# Minibinder design against a Roizmanbacteria peptidase A2 domain

The site on this peptidase A2 domain-containing protein from Candidatus Roizmanbacteria posed a mixed chemical problem. It was built mostly of strands, with hydrophobic side chains scattered among acidic and basic ones, so a binder had to cover nonpolar surface while accommodating charges and backbone hydrogen bonds. All structures and binding effects here came from computation, and none was measured.

Target sequence: MLVIKFDYYSDITLRKDNSRVLSVIDRPKIPIKIRLSGKQSNTPILCLIDSGADMNLFPAHMGESIGIDITKYPQSGTRGIGNAPPIVTYKVPNIDLLIGYKAAPDYLIKADVFFTPNQQIPLLGREGFFKFFKMVSFINNEHIELHF

Starting binder, 63 residues: SKREAYKEFLELALGKKVNLEDLRLSLKEDDKTFYFTRPVNILFDDPEFVRIEVNEEDFIVER

Structure prediction before any mutation:
């Protein structure tokens, strides 16, 4: 059984007028490259492992960076809370998600990714990410384990 | 603690108006050098606040 471990990343908020740290929030992010049709991102992007998300949801610029014209794919929208406009998404199937772990070769899963032109932290969801592992563990708000 | 060290480093860097996106920010203080091995990522930036993304493993303290 293979187990890989990632430390959480810290989101630090600073107040500009006095240069003071206001908060430190540790989040379960992992480095992901995407690949489709032989085109691959060069630099990993930190993606949040989010058990509250059904699907993988990425900002459109990540798809565009590897030459995907997301507008040629089926779109959908979700109603925003209150009077906010709905979020438009485009479903791109069979994207390679390349998981970078230390000096080891990237671990590959092939999944659907929904892209949105809205500003969005890249999310790894249950159907598109969790499903490929025996277990995904969130430990002490400090690190994640992926069990294969 | 290493967390307190990089918090202080970021406060000093912001106070000195150093570009937080530089590949390597370093300060020399008390015979020690403090730096990140990779650029910090800016998640949010408005007139009042900046939010950045760091990995503690990227923060180095050298004598």
């Amino acid at each position: 059984m293979l187990v890989i471990k990632f430390d959480y990343y810290s989101d630090i908020t600073l107040r500009k007028d006095n240069s003071r740290v206001l908060s430190v929030i540790d989040r379960p992010k992992i480095p992901i490259k995407i690949r489709l049709s032989g085109k691959q991102s060069n630099t990993p992007i930190l993606c949040l492992i989010d058990s509250g998300a059904d699907m993988n949801l990425f900002p459109a610029h990540m798809g565009e960076s590897i030459g995907i014209d997301i507008t040629k794919y089926p779109q959908s929208g979700t109603r925003g809370i209150g009077n906010a406009p709905p979020i438009v998404t485009y479903k791109v199937p069979n994207i390679d998600l390349l998981i970078g772990y230390k000096a080891a070769p990237d671990y590959l899963i092939k999944a659907d990714v929904f892209f949105t032109p809205n500003q969005q932290i890249p999310l790894l969801g249950r159907e598109g990410f969790f499903k490929f592992f025996k277990m995904v563990s969130f430990i002490n708000n400090e690190h994640i384990e992926l069990h294969f | 603690s290493k967390r307190e060290a990089y918090k202080e480093f970021l406060e000093l860097a912001l106070g000195k108006k150093v570009n937080l996106e530089d590949l390597r920010l370093s300060l020399k203080e008390d015979d020690k050098t403090f730096y990140f091995t990779r650029p910090v990522n800016i998640l949010f930036d408005d007139p009042e606040f900046v939010r950045i993304e760091v990995n503690e493993e990227d923060f180095i303290v050298e004598r």

The starting binder paired its fourth strand with the target's backbone at S10, I12 and L14, and laid its first helix near target I12, V21 and V24. It served as the first working design, the best so far, on which each mutant was built. Replacements always refer to binder residues.

Mutant 1 combined F49Y and E62I. F49, in the fourth strand, had rested against target T13, R15 and L22, while E62, in the fifth, had no lasting contact. The mutant was predicted to bind far less strongly than the working design. It had no reliable pose, so neither the added hydroxyl nor the lost charge could be singled out.

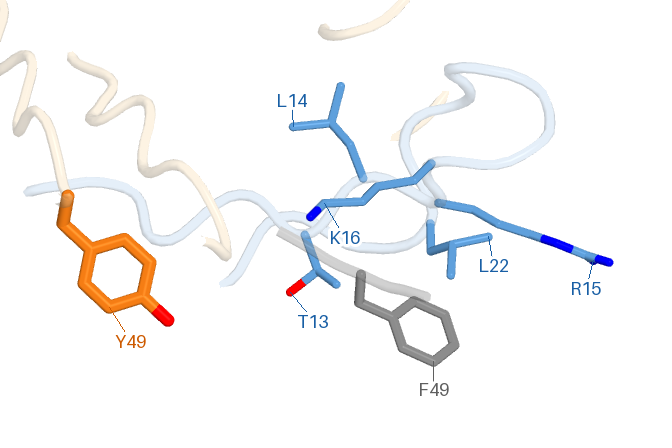
F49Y overlaid on the earlier pose near target T13, R15 and L22, with the old side chain gray, the new one orange and target residues blue. These views use one predicted model apiece and draw its polar contacts as dashes; the text counts only contacts that most of the models share.

Mutant 2 carried D45Q and R51W. D45, in the third strand, had formed a salt bridge with target K16, and R51, in the fourth, a hydrogen bond with target T13. With these, the modelled binder bound much worse and its placement was uncertain. Giving up two polar interactions together may have been costly.

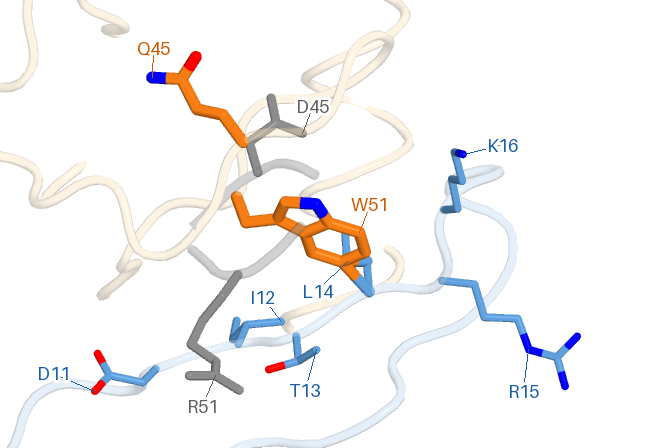
D45Q and R51W with target D11 through K16.

Mutant 3 paired R3Q with F49Y. R3, in the first helix, had hydrogen-bonded to target S10 and formed a salt bridge with target D26; F49 had touched target T13, R15 and L22. The pair left the predicted hold on the target looser. Q3 lay against target V24 and hydrogen-bonded to D26, while Y49 kept all three of the phenylalanine's contacts. Tyrosine could therefore fit, and the lost salt bridge was a plausible, though unisolated, cause.

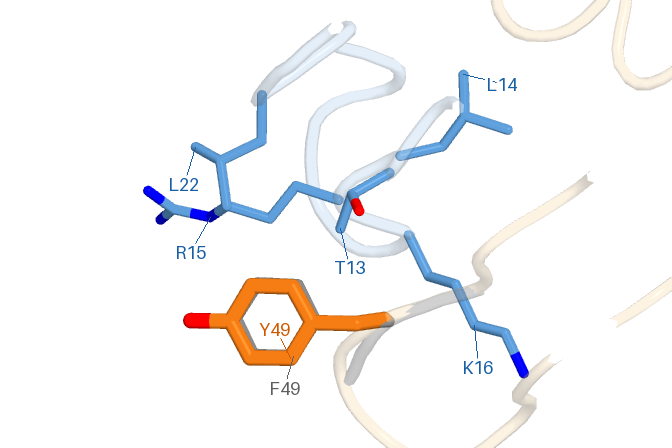
F49Y beside target T13, R15 and L22.

Mutant 4 introduced P47Q and I52W. P47, in a loop, had only grazed target K16. I52, in the fourth strand, had paired its backbone with target I12 and leaned on target L14. In silico, affinity declined steeply, and no dependable complex emerged. Tryptophan may have been too bulky for the paired strands, or the loop may have needed proline's rigidity.

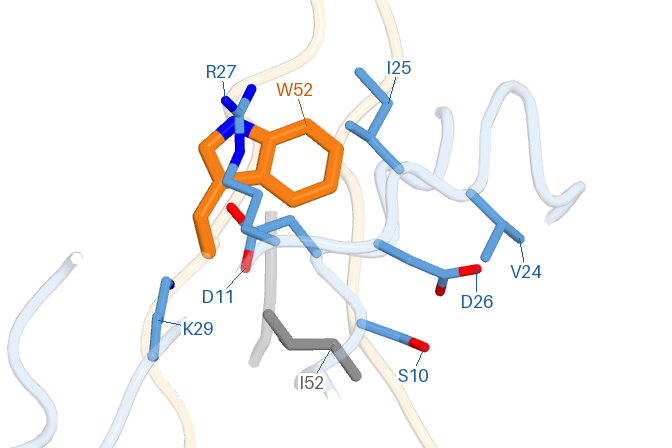
I52W overlaid on the earlier pose near target S10, D11, V24 and D26.

Mutant 5 had L43E and N55F. L43, in the third strand, had sat against target D11, and loop residue N55 had touched and hydrogen-bonded to target Y9. In simulations, the mutant bound far less favorably, without a settled position. Glutamate would have faced another acid, and phenylalanine could not supply the side-chain hydrogen bond; either might have mattered.

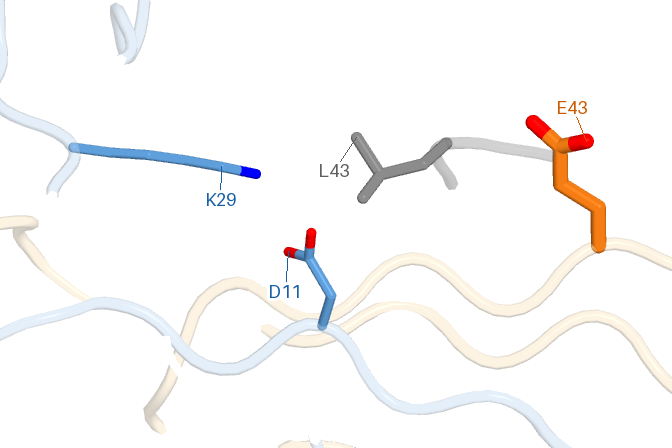
L43E overlaid on the earlier pose near target D11 and K29.

Mutant 6 combined Y6R and R51L. Y6, in the first helix, had hydrogen-bonded to target S10 and covered target I12, and R51 had bonded to target T13. Predicted binding was much weaker than the working design's. No trustworthy pose was found, perhaps because charge replaced a ring beside a hydrophobic residue while the T13 bond lost its donor.

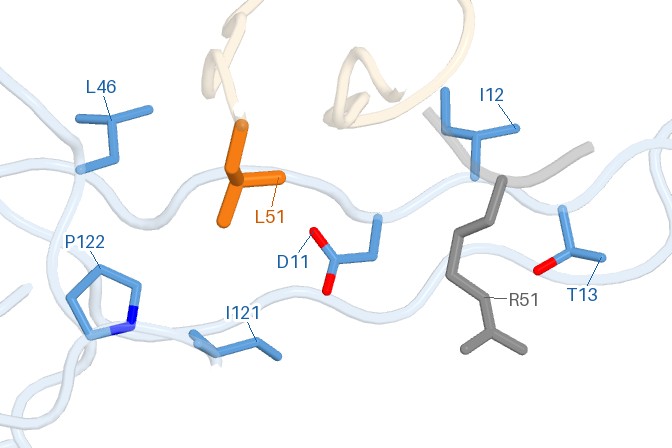
R51L overlaid on the earlier pose near target D11, I12 and T13.

Mutant 7 carried F49Y and N55H. F49 had contacted target T13, R15 and L22, and N55 had bonded to target Y9. The resulting binder was expected to bind far worse, and could not be placed with confidence. Histidine may have suited Y9 poorly, but tyrosine at 49 had appeared in two other weaker mutants and remained a suspect too.

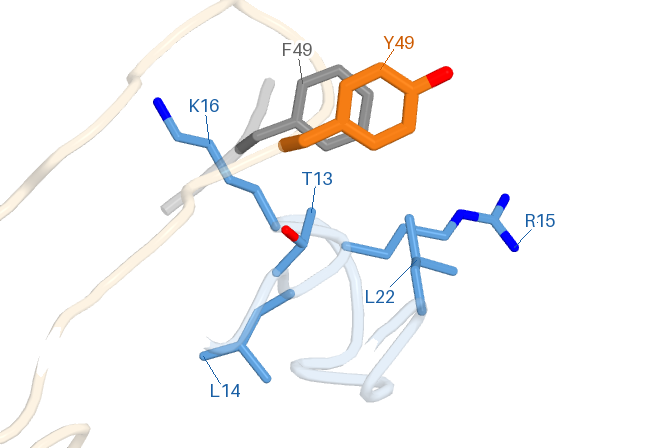
F49Y with target T13 through K16 and L22.

Mutant 8 paired E11S with D46W. E11, in the first helix, had lain along target S19, R20 and V21, hydrogen-bonding to the V21 backbone. D46, in the third strand, had a backbone hydrogen bond with target K16. The computed hold became far looser, with no clear pose. Serine was possibly too short to span those contacts, and tryptophan removed an acid near a lysine.

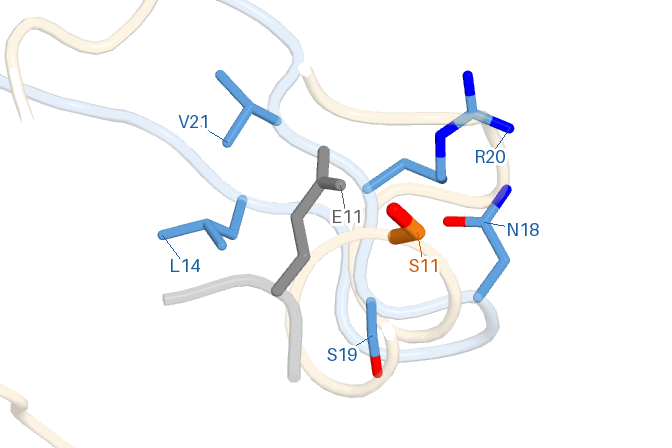
E11S overlaid on the earlier pose near target S19, R20 and V21.

Mutant 9 introduced F49N and E53D. F49 had covered target T13, R15 and L22. E53, in the fourth strand, had touched target Y9 and L46 and formed a salt bridge with K29, despite the nearby acid D11. Modelled affinity fell sharply, and the arrangement was unresolved. Both side chains became smaller, which could have uncovered L22 and put K29 out of reach.

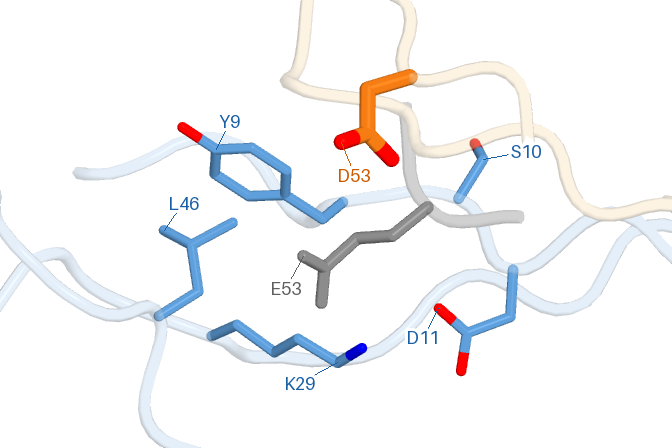
E53D overlaid on the earlier pose near target Y9, D11, K29 and L46.

Mutant 10 had L43V and F49L. L43 had contacted target D11, and F49 target T13, R15 and L22. The simulated complex was far less favorable and lacked a convincing pose. Both positions stayed hydrophobic, suggesting that size or shape mattered in at least one.

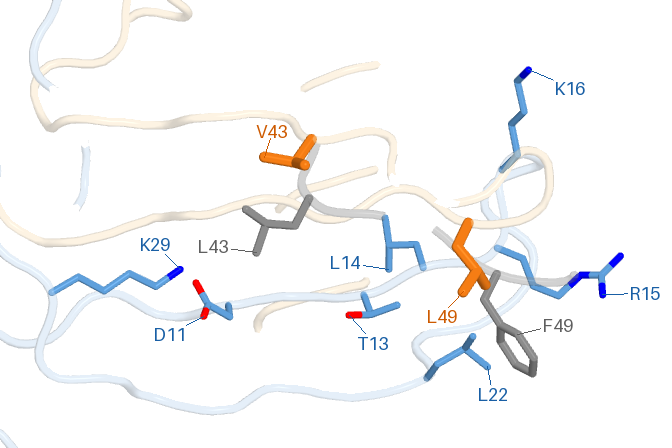
L43V and F49L with target D11, T13, R15 and L22.

Mutant 11 combined K7R and I52V. K7, in the first helix, had lain across target V21 and V24, while I52 had paired with the target I12 backbone and touched target L14. The mutant was predicted to bind more strongly, and became the working design. The pose shifted: R7 took over the salt bridge to target D26 from binder R3, and V52 kept its backbone bond but left target L14. Binder L10 gained target S10 and V24, and binder L14 reached target S23. A smaller strand residue and a new charge partner may together have let the helix reseat.

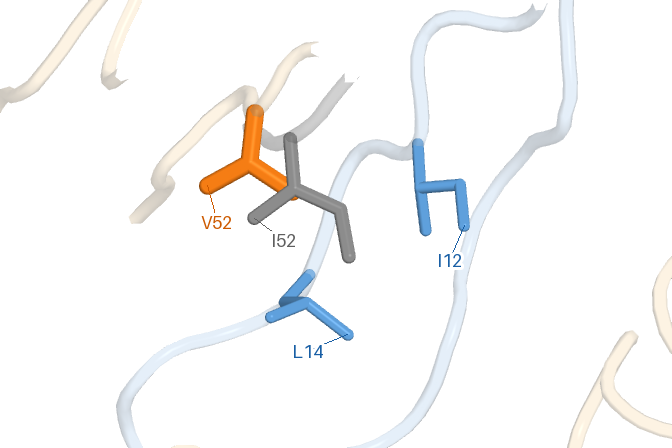
I52V beside target I12 and L14.

Mutant 12 carried E53M and E57R. E53 had bridged to target K29 and touched L46, and loop residue E57 now hydrogen-bonded to target Y101. With both replaced, the binder bound far worse in the model than the new working design, and its position was indeterminate. Methionine could not pair with K29, and arginine reversed a charge; either was a possible cause.

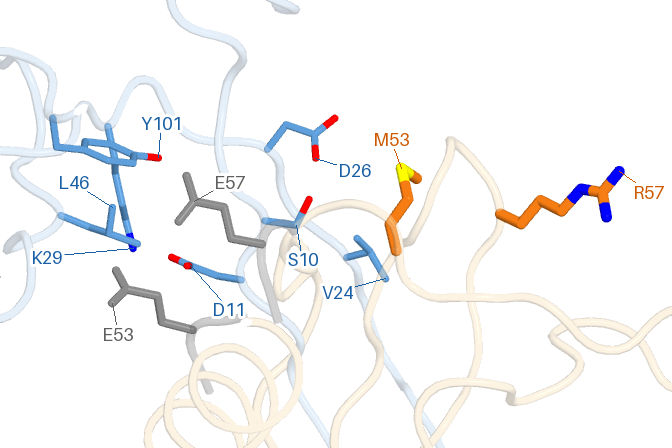
E53M and E57R overlaid on the earlier pose near target K29, L46 and Y101.

Mutant 13 paired A13L with K16N. A13, in the first helix, had just brushed target V21, and binder K16, in the following loop, had shared a backbone hydrogen bond with it. The expected hold was looser. Neither new residue kept a stable contact, and binder L14 left target S23. Since the lost bond involved only backbone, a change in loop shape seemed likely.

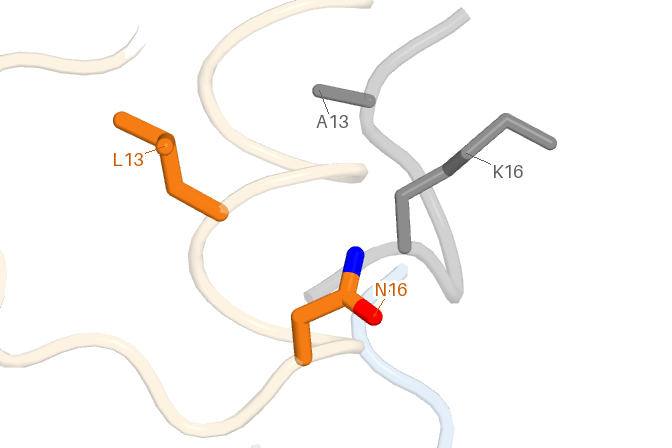
A13L and K16N with the old binder overlaid on the new pose, and no target residue near enough to draw.

Mutant 14 introduced Y6L and L14H. In the shifted pose, Y6 had scarcely met target S10, and binder L14, just past the helix, had rested on target S23. In silico, affinity dropped greatly, with no credible pose. These modest contacts did not explain so large a change.

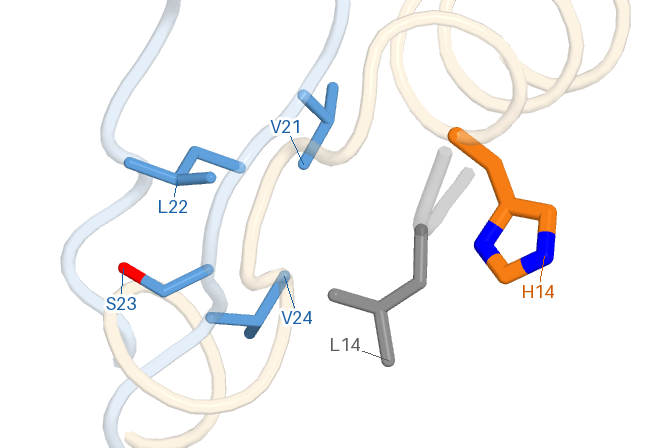
L14H overlaid on the earlier pose near target V21 through V24.

Mutant 15 had V18I and E57D. Loop residue V18 had nestled against target L14 and V21 and paired its backbone with target S19, while E57 had bonded to target Y101. Simulated binding was much less favorable, and the placement unreliable. Both replacements were conservative, hinting at a tight fit around V18 or a need for glutamate's reach.

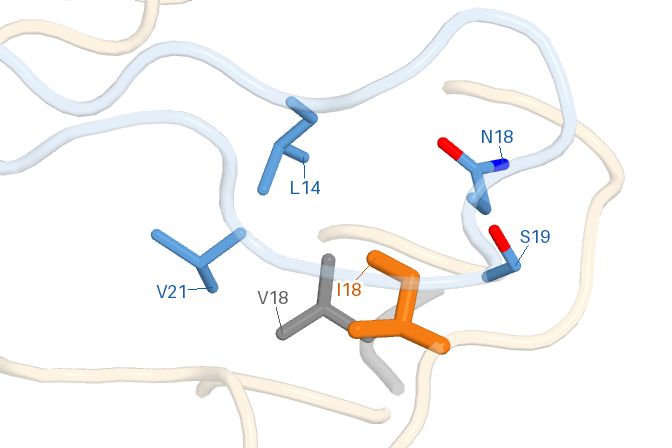
V18I with target L14, N18, S19 and V21.

Mutant 16 combined K17A and E53P. Loop residue K17 had leaned on target S19, and E53 had engaged target K29 and L46. The mutant was computed to bind far less strongly and had no well-defined pose. Proline removed the charge and, lacking a backbone NH, could also have distorted the pairing strand.

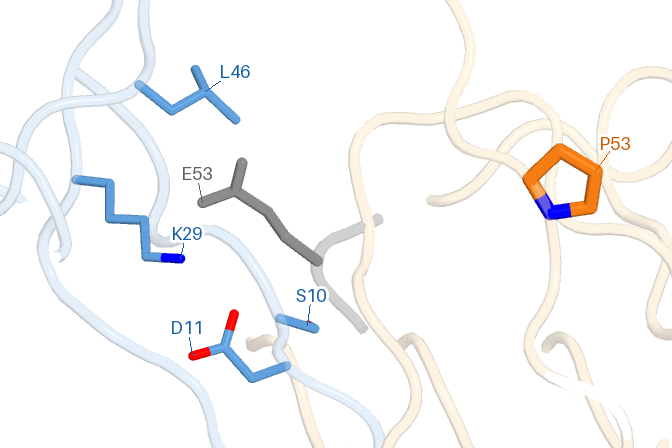
E53P overlaid on the earlier pose near target D11, K29 and L46.

Mutant 17 carried K17R and E53K, again at the residues that had met target S19 and target K29 and L46, respectively. This binder was predicted to bind much worse, with its pose in doubt. Lysine at 53 might have suited target D11 but would have repelled K29. Every mutant altering E53 had fared badly, though each had a second replacement.

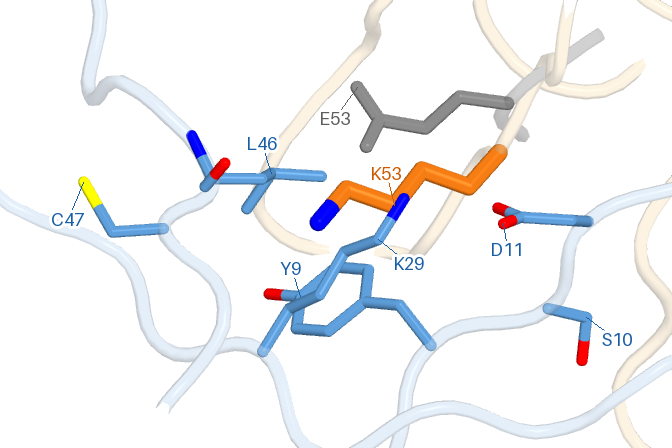
E53K overlaid on the earlier pose near target D11, K29 and L46.

Mutant 18 paired L10K with L14F. L10, in the first helix, had touched target S10 and V24, and binder L14 target S23. The modelled hold became tighter, and this mutant became the working design. K10 stayed against target V24 and formed a salt bridge with D26, while binder R7 switched from D26 to target E142. F14 settled on target L22. Engaging another acid and placing a ring on a leucine could both have helped.

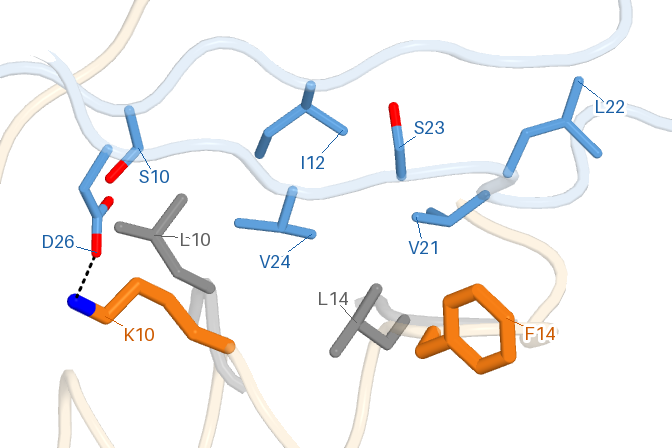
L10K and L14F with target L22, S23, V24 and D26.

Mutant 19 introduced R3W and E48W. R3 by now had salt bridges with target D7 and E142, and loop residue E48 had a backbone hydrogen bond with target K16. Computed affinity declined relative to the working design. W48 preserved the backbone bond, whereas W3 merely lay against E142. The two lost salt bridges offered the likeliest explanation.

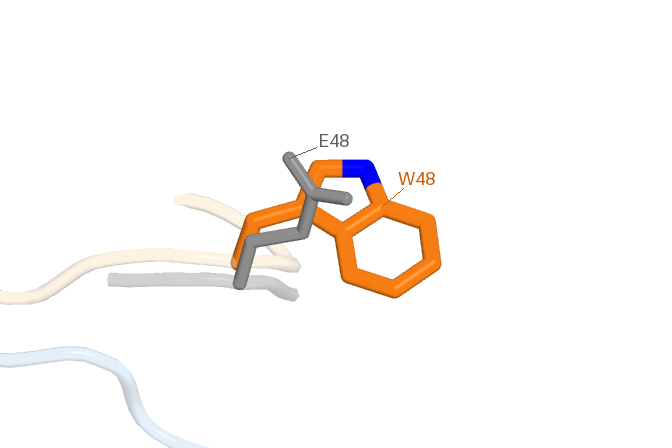
E48W, with no target residue near enough to draw.

The best design overall was mutant 18, which carried K7R, L10K, L14F and I52V. It had a confidently modelled interface and was predicted to bind far better than the starting binder.

Final sequence: SKREAYREFKELAFGKKVNLEDLRLSLKEDDKTFYFTRPVNILFDDPEFVRVEVNEEDFIVER

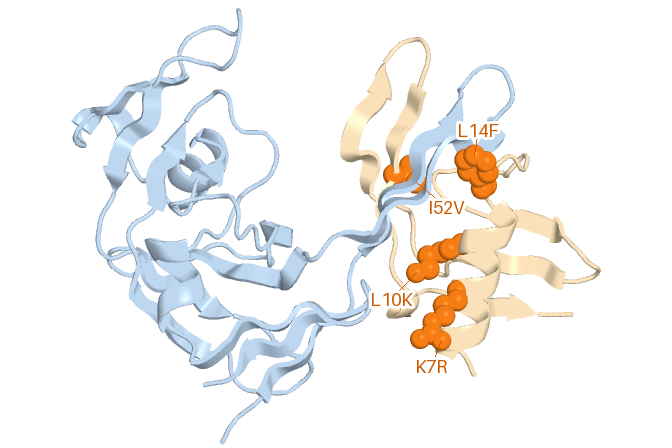
The final complex, with the target pale blue, the binder pale orange and side chains differing from the start as orange spheres.

## What the predictions favored

The predictions favored backbone pairing along two stretches. Binder E48, V50, V52 and V54 bonded to target K16, L14, I12 and S10, and binder G15, K16 and V18 bonded to target S19 through V21. Valines at 18, 50 and 54 covered the target's hydrophobic L14, V21 and I12, and phenylalanines at 14 and 49 met target L22.

Around this core, they favored complementary charges: basic residues at binder 3, 7 and 10 for target D7, E142 and D26, and acids at 45, 53 and 57 for target K16, K29 and K102. Binder Y6, R51 and N55 supplied polar side chains beside target S10, T13 and Y9.

The changes to avoid were removing those charges, shortening E53, replacing F49, putting a bulky ring at 52 or an acid at 43, and disturbing the loop at 16 to 18. Since replacements always came in pairs, and many mutants had no reliable pose, these preferences remained inferences for any single position.